# Sequence variants of a minibinder against a Bacillus cereus deacetylase

The target is the probable N-acetyl-alpha-D-glucosaminyl L-malate deacetylase 2 of Bacillus cereus.

Target sequence: MERHVLVVFPHPDDEAYAAGGTIRLLTDQGVPVTYACGTLGQMGRNMGKNVFANRETIPHIRKKELKDACEAMGIKDLRMLGFHDKTLEFEDVDFVADKIEAIIQEVNPSRIITFYPEHGVHPDHNAFGRAVVRAVSRMPKEERPVIHAVAITKNREAVLGEPDVVNNISEVFDHKLTALGAHRSQTEAMLEDTHAKIKNKDAATLKWLQLEQFWTYKWE

Starting minibinder sequence: SEKFRFVDEILERRESFFLFLEAFLPKEQVDQLFDQYEVVLKGKTIDEKYAAALKFEELYAKFYAENRAEDAANQ

This is the structural model for those sequences.
């Protein structure tokens, strides 16, 4: 059984999209999971059909949504790091890495799940991936946790090759959908489309949605 | 202003959303949306970002409509 998994993403909902099923499989097996979430998505908007949040209320709403998503995934250890949305790319990488390192020293993870540096598209995603890599690089090579990283750039496979970690999450897919649904302000419209395709039994869509894919970060 | 709000709405479409686009759209269309999203990010002025964001929405709406019709036909 894996010792402890540390999940590190900058925005509430990143974890549910990228790793919601993987996380639930881990917590179902009794693996401790810590989620270090960088921001509360303070610059985000209500993206659903019914507007129920604005800039003044969105951080409070997204904090509640994040806690509900953690419940759906079985995460009992949520760390809100207190960074502002859209500002992570301007933070000193060593400063962010110091915060991540402190958590690594506390929980001693065997695996970290995060964004692949430069393959997260959004500047905040790349900044956080870089900070995770920086924090782990400070450790002796033989003590480093494995880094499983999400890559979504158009050229990810041309640069990184095919994903070497492919998790079938079919048995916990409903938990992933619940975690995504908890982020209602961000996911409501997309989930409506997903439910329609599931109802219509599109086999290709189901197969794709029931895989979560990662690259093992390669050190040099 | 309305331009800033619209641009912010497009840019809040995070990479996690793009992960799900591959379930709904052919790769070629997802690639075009990625390319257009990067044009919005890299715009030097609000007017450049706004023009790029309008094009992104036009492409997304077109691709979504095409693929909803295809999904219905494959029932």
């Amino acid at each position: 059984m894996e010792r402890h998994v540390l999940v590190v993403f900058p925005h509430p909902d990143d974890e549910a999209y990228a790793a919601g099923g993987t996380i639930r499989l881990l917590t179902d097996q009794g693996v401790p999971v810590t989620y270090a979430c960088g921001t509360l998505g303070q610059m985000g908007r209500n993206m659903g059909k019914n507007v129920f949040a604005n800039r003044e209320t969105i951080p409070h709403i997204r904090k509640k949504e994040l806690k509900d998503a953690c419940e759906a995934m079985g995460i009992k250890d949520l760390r809100m790091l207190g960074f502002h949305d859209k500002t992570l790319e301007f933070e000193d990488v060593d400063f962010v890495a110091d915060k991540i390192e402190a958590i690594i020293q506390e929980v001693n993870p065997s695996r970290i799940i995060t964004f692949y540096p430069e393959h997260g598209v959004h500047p905040d995603h790349n900044a956080f991936g870089r900070a995770v890599v920086r924090a782990v690089s400070r450790m002796p090579k033989e003590e480093r946790p494995v880094i499983h990283a999400v890559a979504i750039t158009k050229n990810r496979e041309a640069v990184l090759g095919e994903p070497d970690v492919v998790n079938n999450i079919s048995e916990v897919f409903d938990h992933k959908l619940t975690a995504l649904g908890a982020h209602r302000s961000q996911t409501e419209a997309m989930l409506e489309d997903t439910h329609a395709k599931i109802k219509n039994k599109d086999a290709a869509t189901l197969k794709w949605l029931q895989l979560e894919q990662f690259w093992t970060y390669k050190w040099e | 202003s309305e331009k800033f709000r619209f641009v912010d709405e497009i840019l809040e479409r995070r990479e996690s959303f793009f992960l799900f686009l591959e379930a709904f759209l052919p790769k070629e269309q997802v690639d075009q949306l990625f390319d257009q999203y990067e044009v919005v990010l890299k715009g030097k002025t609000i007017d450049e970002k706004y023009a790029a964001a309008l094009k992104f929405e036009e492409l997304y709406a077109k691709f979504y409509a095409e693929n909803r019709a295809e999904d219905a036909a494959n029932q």

All structures and binding outcomes described here are computed predictions rather than measurements.

## Step 1. Phe17Gln

Phe17Gln, in helix 1 of the binder, makes predicted binding far stronger than that of the starting design. The start cannot be placed reliably on the target, whereas the variant settles with Gln17 against target Met190. A slimmer, polar side chain may fit where an aromatic ring does not, although there are no starting contacts for comparison. The variant becomes the parent, the design on which further edits are made and against which they are judged.

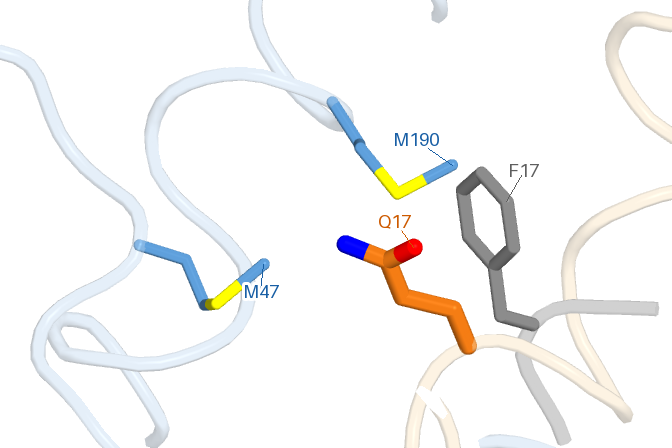
Phe17Gln, with the old side chain in gray, the new one in orange, and target Met47 and Met190 in blue. Each close-up shows one of several predicted models, with close polar atoms joined by dashes; a bond that most other predictions lack is treated as absent in the text.

## Step 2. Arg14Trp, Asp35Tyr and Tyr60Asn

With Arg14Trp in helix 1, Asp35Tyr in helix 2 and Tyr60Asn in helix 3, predicted binding is far weaker. In the parent, Asp35 forms a salt bridge with target Lys154, Arg14 grazes target Met47, and Tyr60 has no consistent partner on the target. The variant has no dependable binding mode. Losing the charge pair is a plausible cause, but the edits are not separated, and none is kept.

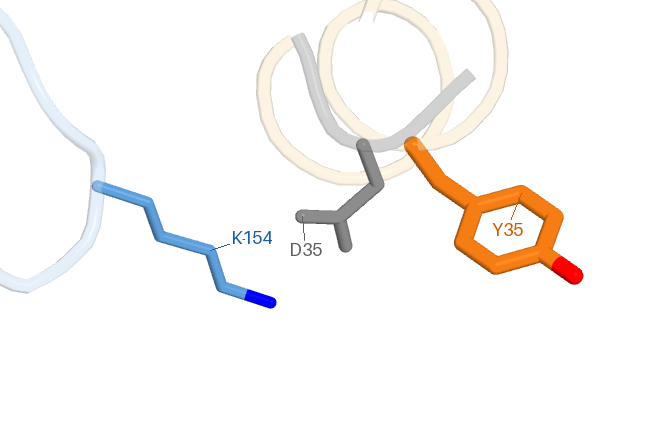
Asp35Tyr shown with target Lys154.

## Step 3. Asp71Val

The helix 3 edit Asp71Val weakens predicted binding. Binder Asp71 lies against target Lys197 and pairs with its charge. Valine cannot form that salt bridge and instead touches target Asn200, while the binder shifts and its Arg5 approaches the similarly charged target Arg45 and Arg55. Both the lost attraction and the new repulsion may count against valine in this background. The parent is unchanged.

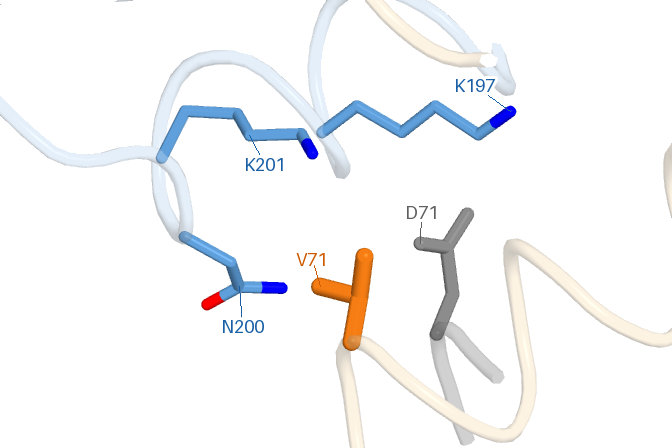
Asp71Val with target Lys197, Asn200 and Lys201.

## Step 4. Leu19Phe

Predicted binding is about the same after Leu19Phe in helix 1. Binder Leu19 occupies a largely hydrophobic patch formed by target Tyr17, Ala18, Phe115 and Ile152, and also meets target Asp14. Phenylalanine keeps all of these neighbours except the aspartate, which suggests that the patch accepts either nonpolar side chain without rewarding extra bulk. Leu19 stays.

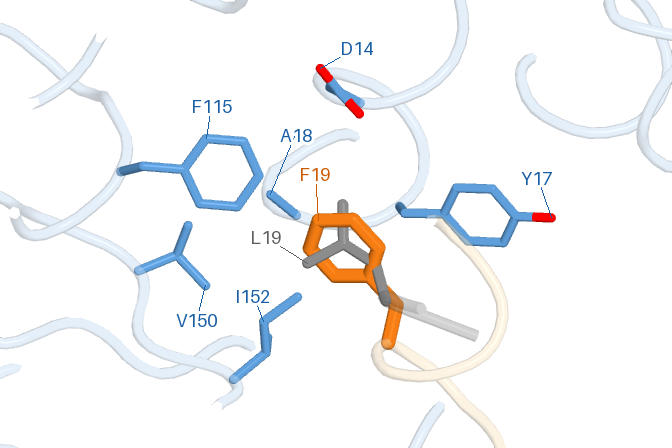
Leu19Phe among target Asp14, Tyr17, Ala18, Phe115, Val150 and Ile152.

## Step 5. Glu12Met

Glu12Met, in helix 1, gives slightly weaker predicted binding. Binder Glu12 touches target Met43 and sits near the acidic target Asp85 and Asp124, whereas methionine rests against target His11 and Asp85. Removing a charge here might be expected to help, but binder Glu15 now lies near target Asp13 and Asp14 in place of its former acidic neighbours. Some repulsion may therefore simply be relocated. The edit is dropped.

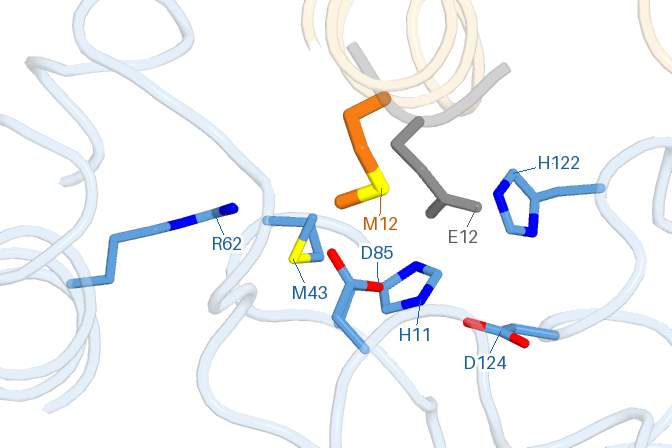
Glu12Met with target His11, Met43, Arg62, Asp85, His122 and Asp124.

## Step 6. Lys27Glu

Reversing a charge in helix 2 with Lys27Glu leaves predicted binding weaker. Binder Lys27 is close to target Arg156, an apparently unfavorable pairing of positive charges. Glutamate, however, forms no salt bridge in its place and makes no lasting contact with the target. The local contacts do not explain the result, although binder Arg5 also moves near the positive target Arg55. The parent retains Lys27.

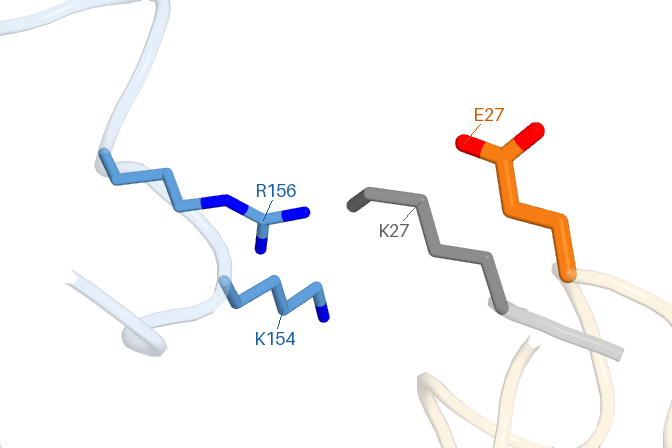
Lys27Glu shown with target Lys154 and Arg156.

## Step 7. Phe20Leu

Phe20Leu in helix 1 has little effect on predicted binding. The ring of binder Phe20 lies against target Tyr17, Met190, Thr194 and Trp208, and leucine reaches the same group apart from the threonine. A smaller hydrophobic side chain seems adequate here, though a new salt bridge between binder Glu12 and target Arg45 could mask a small loss. The edit is not carried forward.

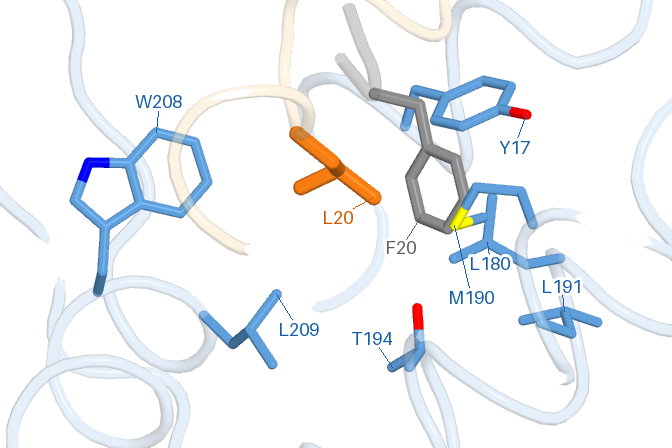
Phe20Leu among target Tyr17, Leu180, Met190, Thr194, Trp208 and Leu209.

## Step 8. Phe24Leu and Asp71Val

Combining Phe24Leu in helix 1 with Asp71Val in helix 3 results in weaker predicted binding. Binder Phe24 spans target Met190, Asp193, Thr194 and Lys197, while leucine reaches only Thr194 and Lys197. Binder Val71 again exchanges the salt bridge to target Lys197 for contact with target Asn200, and the binder moves. Asp71Val alone has a similar outcome in step 3, so the leucine need not add any penalty. Neither edit is kept.

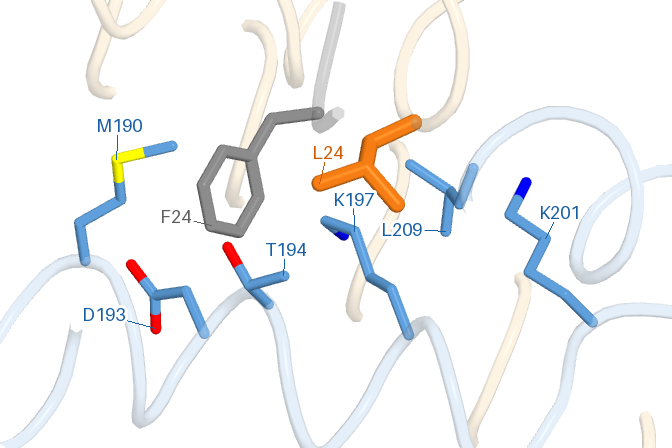
Phe24Leu with target Met190, Asp193, Thr194 and Lys197.

## Step 9. Glu22Val, Phe24Tyr and Arg68Asn

Predicted binding becomes far weaker with Glu22Val and Phe24Tyr in helix 1 and Arg68Asn in helix 3. In the parent, Glu22 forms a salt bridge with target Arg156, as Arg68 does with target Asp193. The edits remove these binder charges and add a hydroxyl to the ring beside target Met190 and Thr194. Any of these changes could matter, but the variant's placement is too uncertain to interpret. The parent stands.

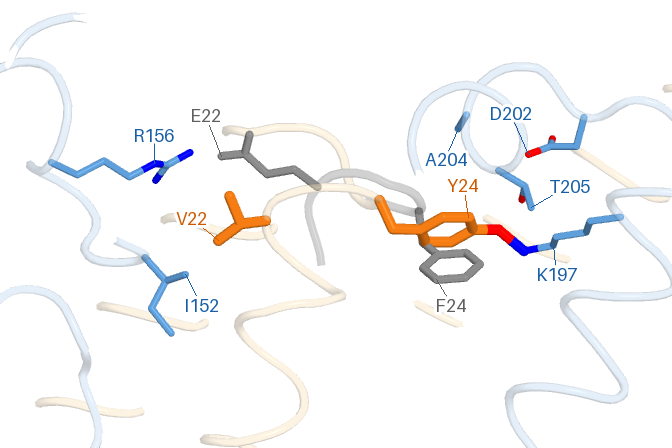
Phe24Tyr and Glu22Val, with the old binder overlaid on the new pose, shown with target Ile152, Arg156, Lys197 and Thr205.

## Step 10. Asp8Met and Gln17Thr

The helix 1 pair Asp8Met and Gln17Thr weakens predicted binding. Binder Met8 leans on target Lys86, which the aspartate only brushes, while binder Thr17 loses the glutamine's contact with target Met190 and finds no replacement. The short, branched threonine may lack the necessary reach, although a cost from the methionine cannot be excluded. Asp8 and Gln17 remain.

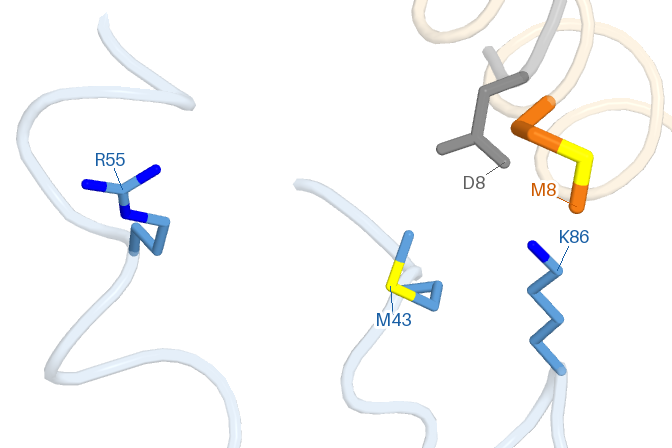
Asp8Met with target Met43, Arg55 and Lys86.

## Step 11. Phe4Gln and Glu15Ala

Phe4Gln and Glu15Ala, both in helix 1, make predicted binding far stronger. Binder Glu15 lies against target His11 and His122, with its charge near target Asp85 and Asp124. Alanine keeps the His122 contact without that charge. The binder repositions, bringing its Gln17 against target Tyr17 and its Glu12 against target His11.

Binder Phe4 has no persistent target contact, and Gln4 only skims target Lys86. Relief of repulsion at position 15 is thus the more evident explanation, but neither edit is tested alone. Both enter the new parent.

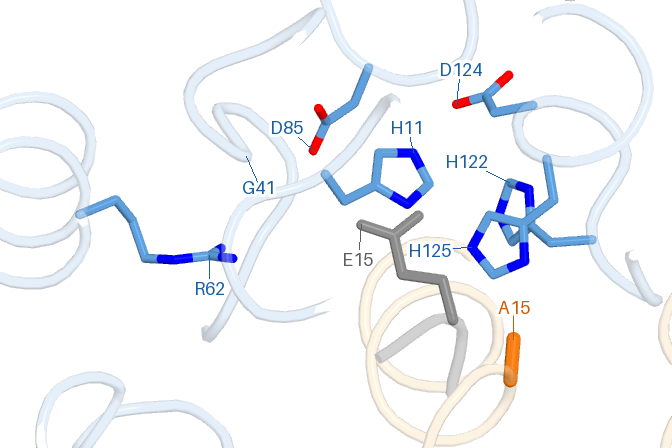
Glu15Ala among target His11, Asp85, His122, Asp124 and His125.

## Step 12. Phe24Leu

Made alone on the new parent, Phe24Leu in helix 1 leaves predicted binding essentially unchanged. Binder Phe24 now touches target Thr194, Lys197 and Thr205, of which leucine retains only Lys197. Elsewhere, binder Arg5 gains hydrogen bonds to the backbone of target Met43 and Gly44. Either the ring contributes little in this pose or the new contacts offset its loss. Phe24 is retained.

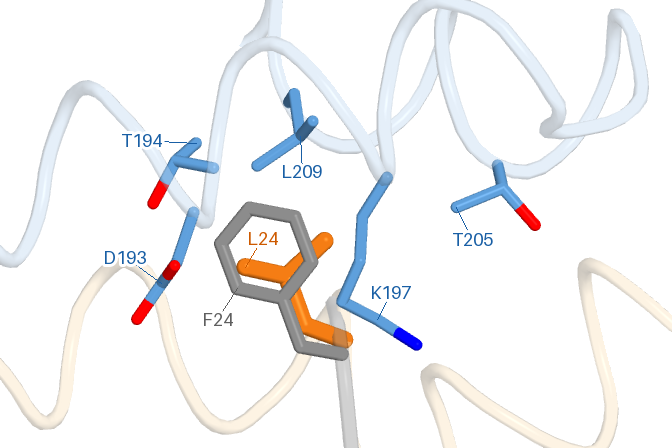
Phe24Leu with target Asp193, Thr194, Lys197, Thr205 and Leu209.

## Step 13. Arg5Glu, Tyr64Met and Asp71Val

Predicted binding is stronger when Arg5Glu in helix 1 accompanies Tyr64Met and Asp71Val in helix 3. Binder Arg5 makes only glancing contact with the target loop around Met43, whereas Glu5 forms a salt bridge with Arg45 in that loop. Binder Met64 touches target Asp193, as the tyrosine does. Binder Val71 gives up the salt bridge to target Lys197 but nestles against that residue and Ala196, with a backbone hydrogen bond to target Asn200.

Given steps 3 and 8, valine may suit this pose better, or the accompanying edits may outweigh its cost. All three edits pass into the new parent, with their separate contributions unresolved.

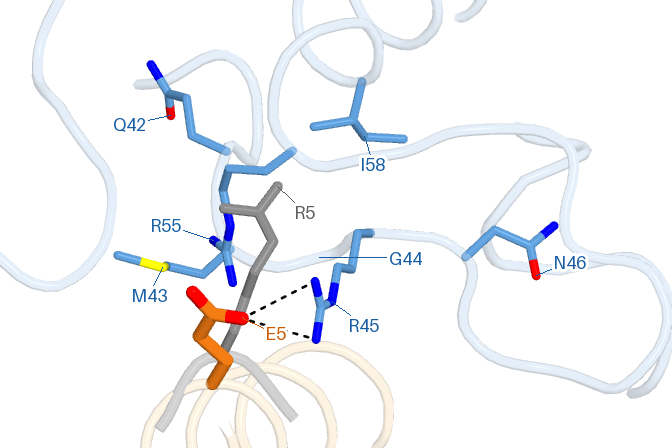
Arg5Glu with target Gln42, Met43, Gly44, Arg45, Asn46 and Arg55.

## Step 14. Phe20Leu and Phe34Tyr

A slight weakening of predicted binding follows Phe20Leu in helix 1 and Phe34Tyr in helix 2. Binder Leu20 keeps target Tyr17 and Leu209 as neighbours but loses Lys176, Leu180 and Met190. Binder Tyr34 gains hydrogen bonds to target Arg156 and the Ile152 backbone, while losing contact with target Val121. The salt bridge from binder Glu22 to target Arg156 also disappears, so the new polar contacts may not quite repay the losses. Both edits are set aside.

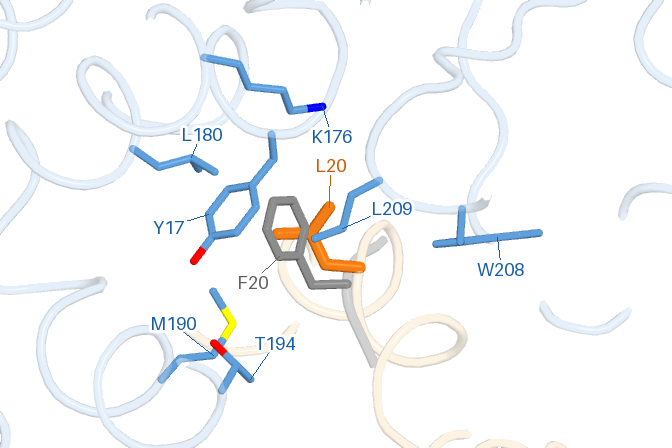
Phe20Leu among target Tyr17, Lys176, Leu180, Met190 and Leu209.

## Step 15. Ala15Ser

With Ala15Ser in helix 1, predicted binding stays about level. Binder Ala15 lightly touches target Val121, His122, His125 and Ile152, whereas serine sits against His122 and hydrogen-bonds to His125. That bond may only balance the cost of taking a hydroxyl out of water, or the loss of contact between target Met190 and binder Phe20 and Leu21. Either small, uncharged residue appears acceptable, and the parent keeps alanine.

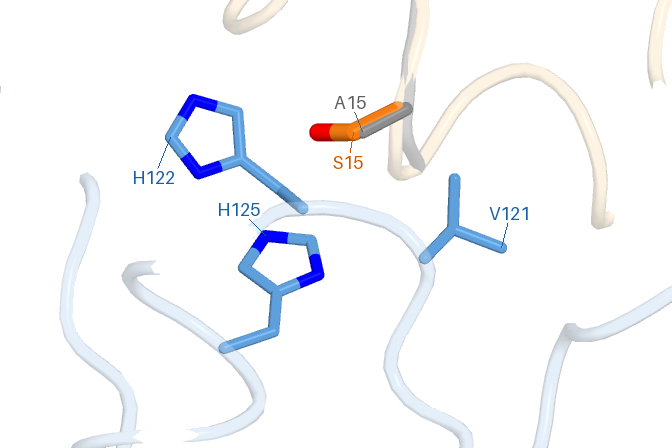
Ala15Ser with target Val121, His122 and His125.

## Step 16. Arg13Ile and Asn67Trp

Arg13Ile in helix 1 and Asn67Trp in helix 3 together give far weaker predicted binding. Binder Arg13 grazes target Met47, Ser185 and Gln186, while isoleucine rests on Met47. Binder Asn67 hydrogen-bonds to target Lys197, while tryptophan lies against Asp193 and Lys197 without that bond. Binder Gln17 also loses its hydrogen bond to the backbone of target Gln186. Hydrophobic bulk may be a poor substitute on these partly polar surfaces, but neither edit is isolated. The parent is unchanged.

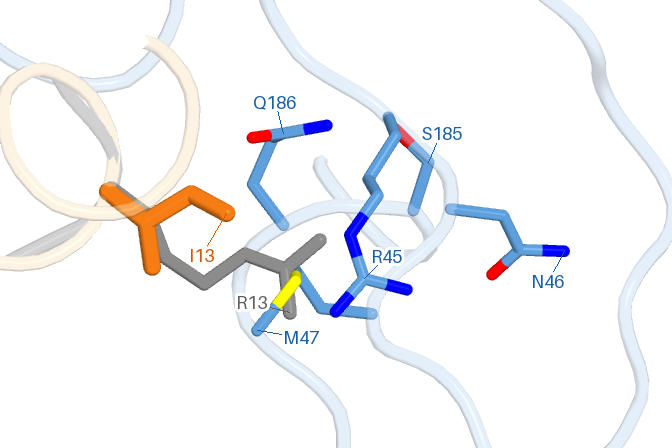
Arg13Ile with target Arg45, Asn46, Met47, Ser185 and Gln186.

## Step 17. Ser16Val and Phe34His

Ser16Val in helix 1 and Phe34His in helix 2 produce no appreciable change in predicted binding. Binder Val16 stays against target Tyr17 but cannot reproduce the serine's hydrogen bond to target Asp14. Binder His34 loses target Val121, remains along target Ile152, Thr153 and Lys154, and adds a hydrogen bond to the Ile152 backbone. The edits may each be neutral or may cancel, and neither is adopted.

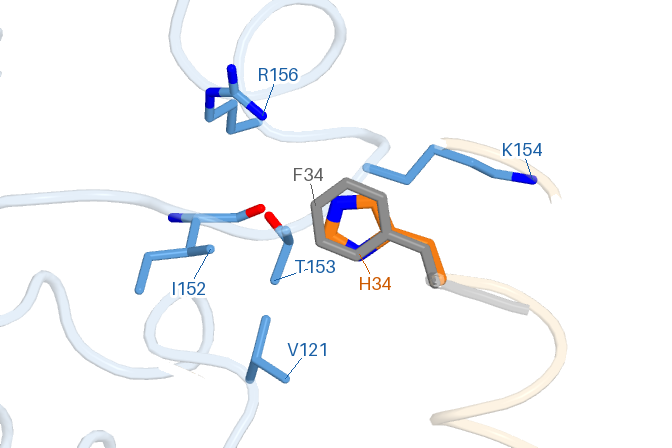
Phe34His with target Val121, Ile152, Thr153, Lys154 and Arg156.

## Step 18. Phe24Leu and Val71Asn

When Phe24Leu in helix 1 is paired with Val71Asn in helix 3, predicted binding is far weaker. Binder Leu24 keeps contact with target Asp193 and Thr194 but loses Met190 and Lys197. Binder Asn71, though more polar, has the same partners as valine. Elsewhere, the hydrogen bond between binder Gln17 and target Tyr17 is lost. These changes do not readily explain so large an effect, and the neutral result for Phe24Leu in step 12 comes from a different parent. Neither edit is kept.

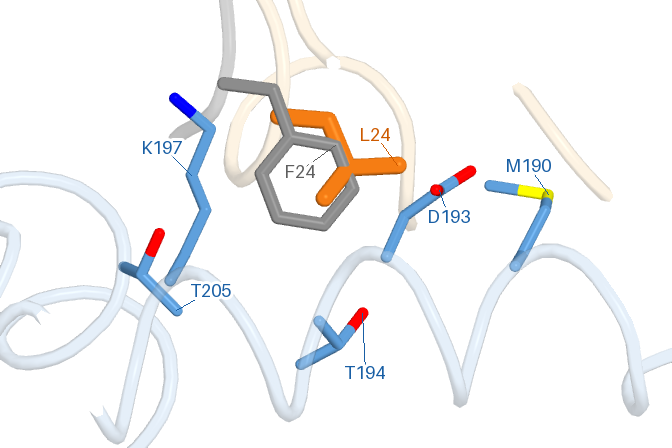
Phe24Leu among target Met190, Asp193, Thr194, Lys197 and Thr205.

## Step 19. Leu41Phe

Leu41Phe in helix 2 slightly weakens predicted binding. Both side chains lie against target Pro123, so the larger ring finds no additional partner. Binder Glu5 and Glu9 gain contacts around target Met47, but binder Asn67 loses its hydrogen bond to target Lys197. Accommodating the ring may disturb the fit elsewhere, although the local contact offers no explanation. Leu41 stays.

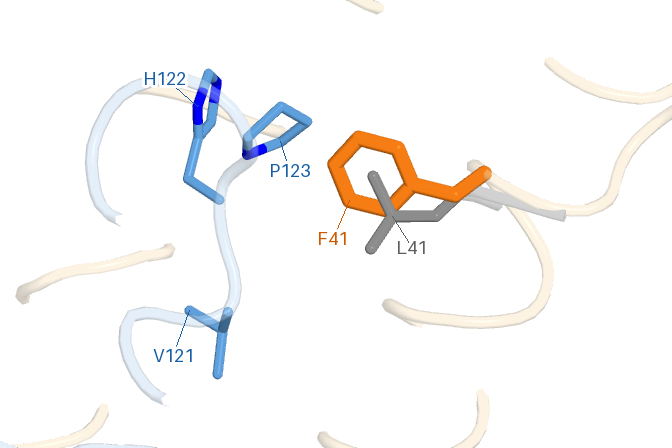
Leu41Phe with target Val121, His122 and Pro123.

## The final design

The best design in the series is the variant from step 13, whose predicted binding is far stronger than that of the start. It carries Phe4Gln, Arg5Glu, Glu15Ala, Phe17Gln, Tyr64Met and Asp71Val, and its interface is modelled with confidence.

Final sequence: SEKQEFVDEILERRASQFLFLEAFLPKEQVDQLFDQYEVVLKGKTIDEKYAAALKFEELYAKFMAENRAEVAANQ

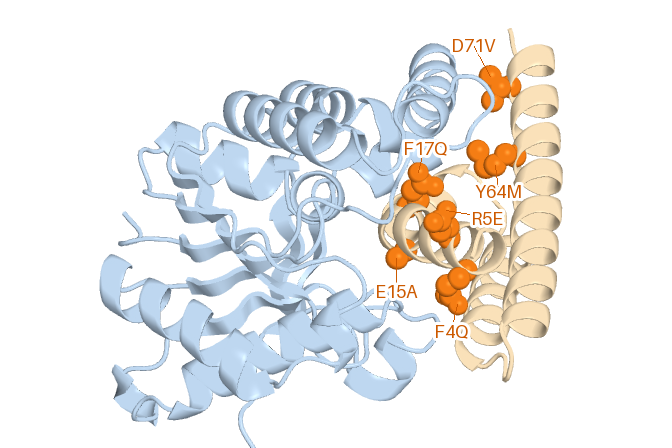
The whole final complex, with the target in pale blue, the binder in pale orange and the side chains that differ from the start as orange spheres.

## What this target wants from a binder

The predictions favor an interface carried mainly by binder helix 1. At binder position 17 they prefer glutamine to phenylalanine, and in the final model it touches target Met190 and hydrogen-bonds to target Tyr17 and the Gln186 backbone. At binder position 15, near the target's histidines and aspartates, the leading variants have a small, uncharged alanine or serine. Binder positions 19, 20 and 24 supply hydrophobic side chains to the surface around target Tyr17, Ile152 and Met190. Leucine and phenylalanine perform alike in single edits at these sites on earlier parents.

Around this core, the favored design matches charges, pairing binder Glu5, Asp8, Glu12, Glu22, Asp35 and Arg68 with target Arg45, Lys86, Arg62, Arg156, Lys154 and Asp193, respectively. Binder Phe34 and Leu41 cover the target loops at Ile152 and Pro123, and binder Asn67 hydrogen-bonds to target Lys197. The preference at binder position 71 may depend on the rest of the design.

The predictions argue against an aromatic ring at binder position 17 and, on the evidence of combined edits, against an acid at position 15 or the exchange of several polar partners for hydrophobic ones. Removing a nearby like charge is not enough in itself, since predicted binding is slightly weaker with Glu12Met and plainly weaker with Lys27Glu.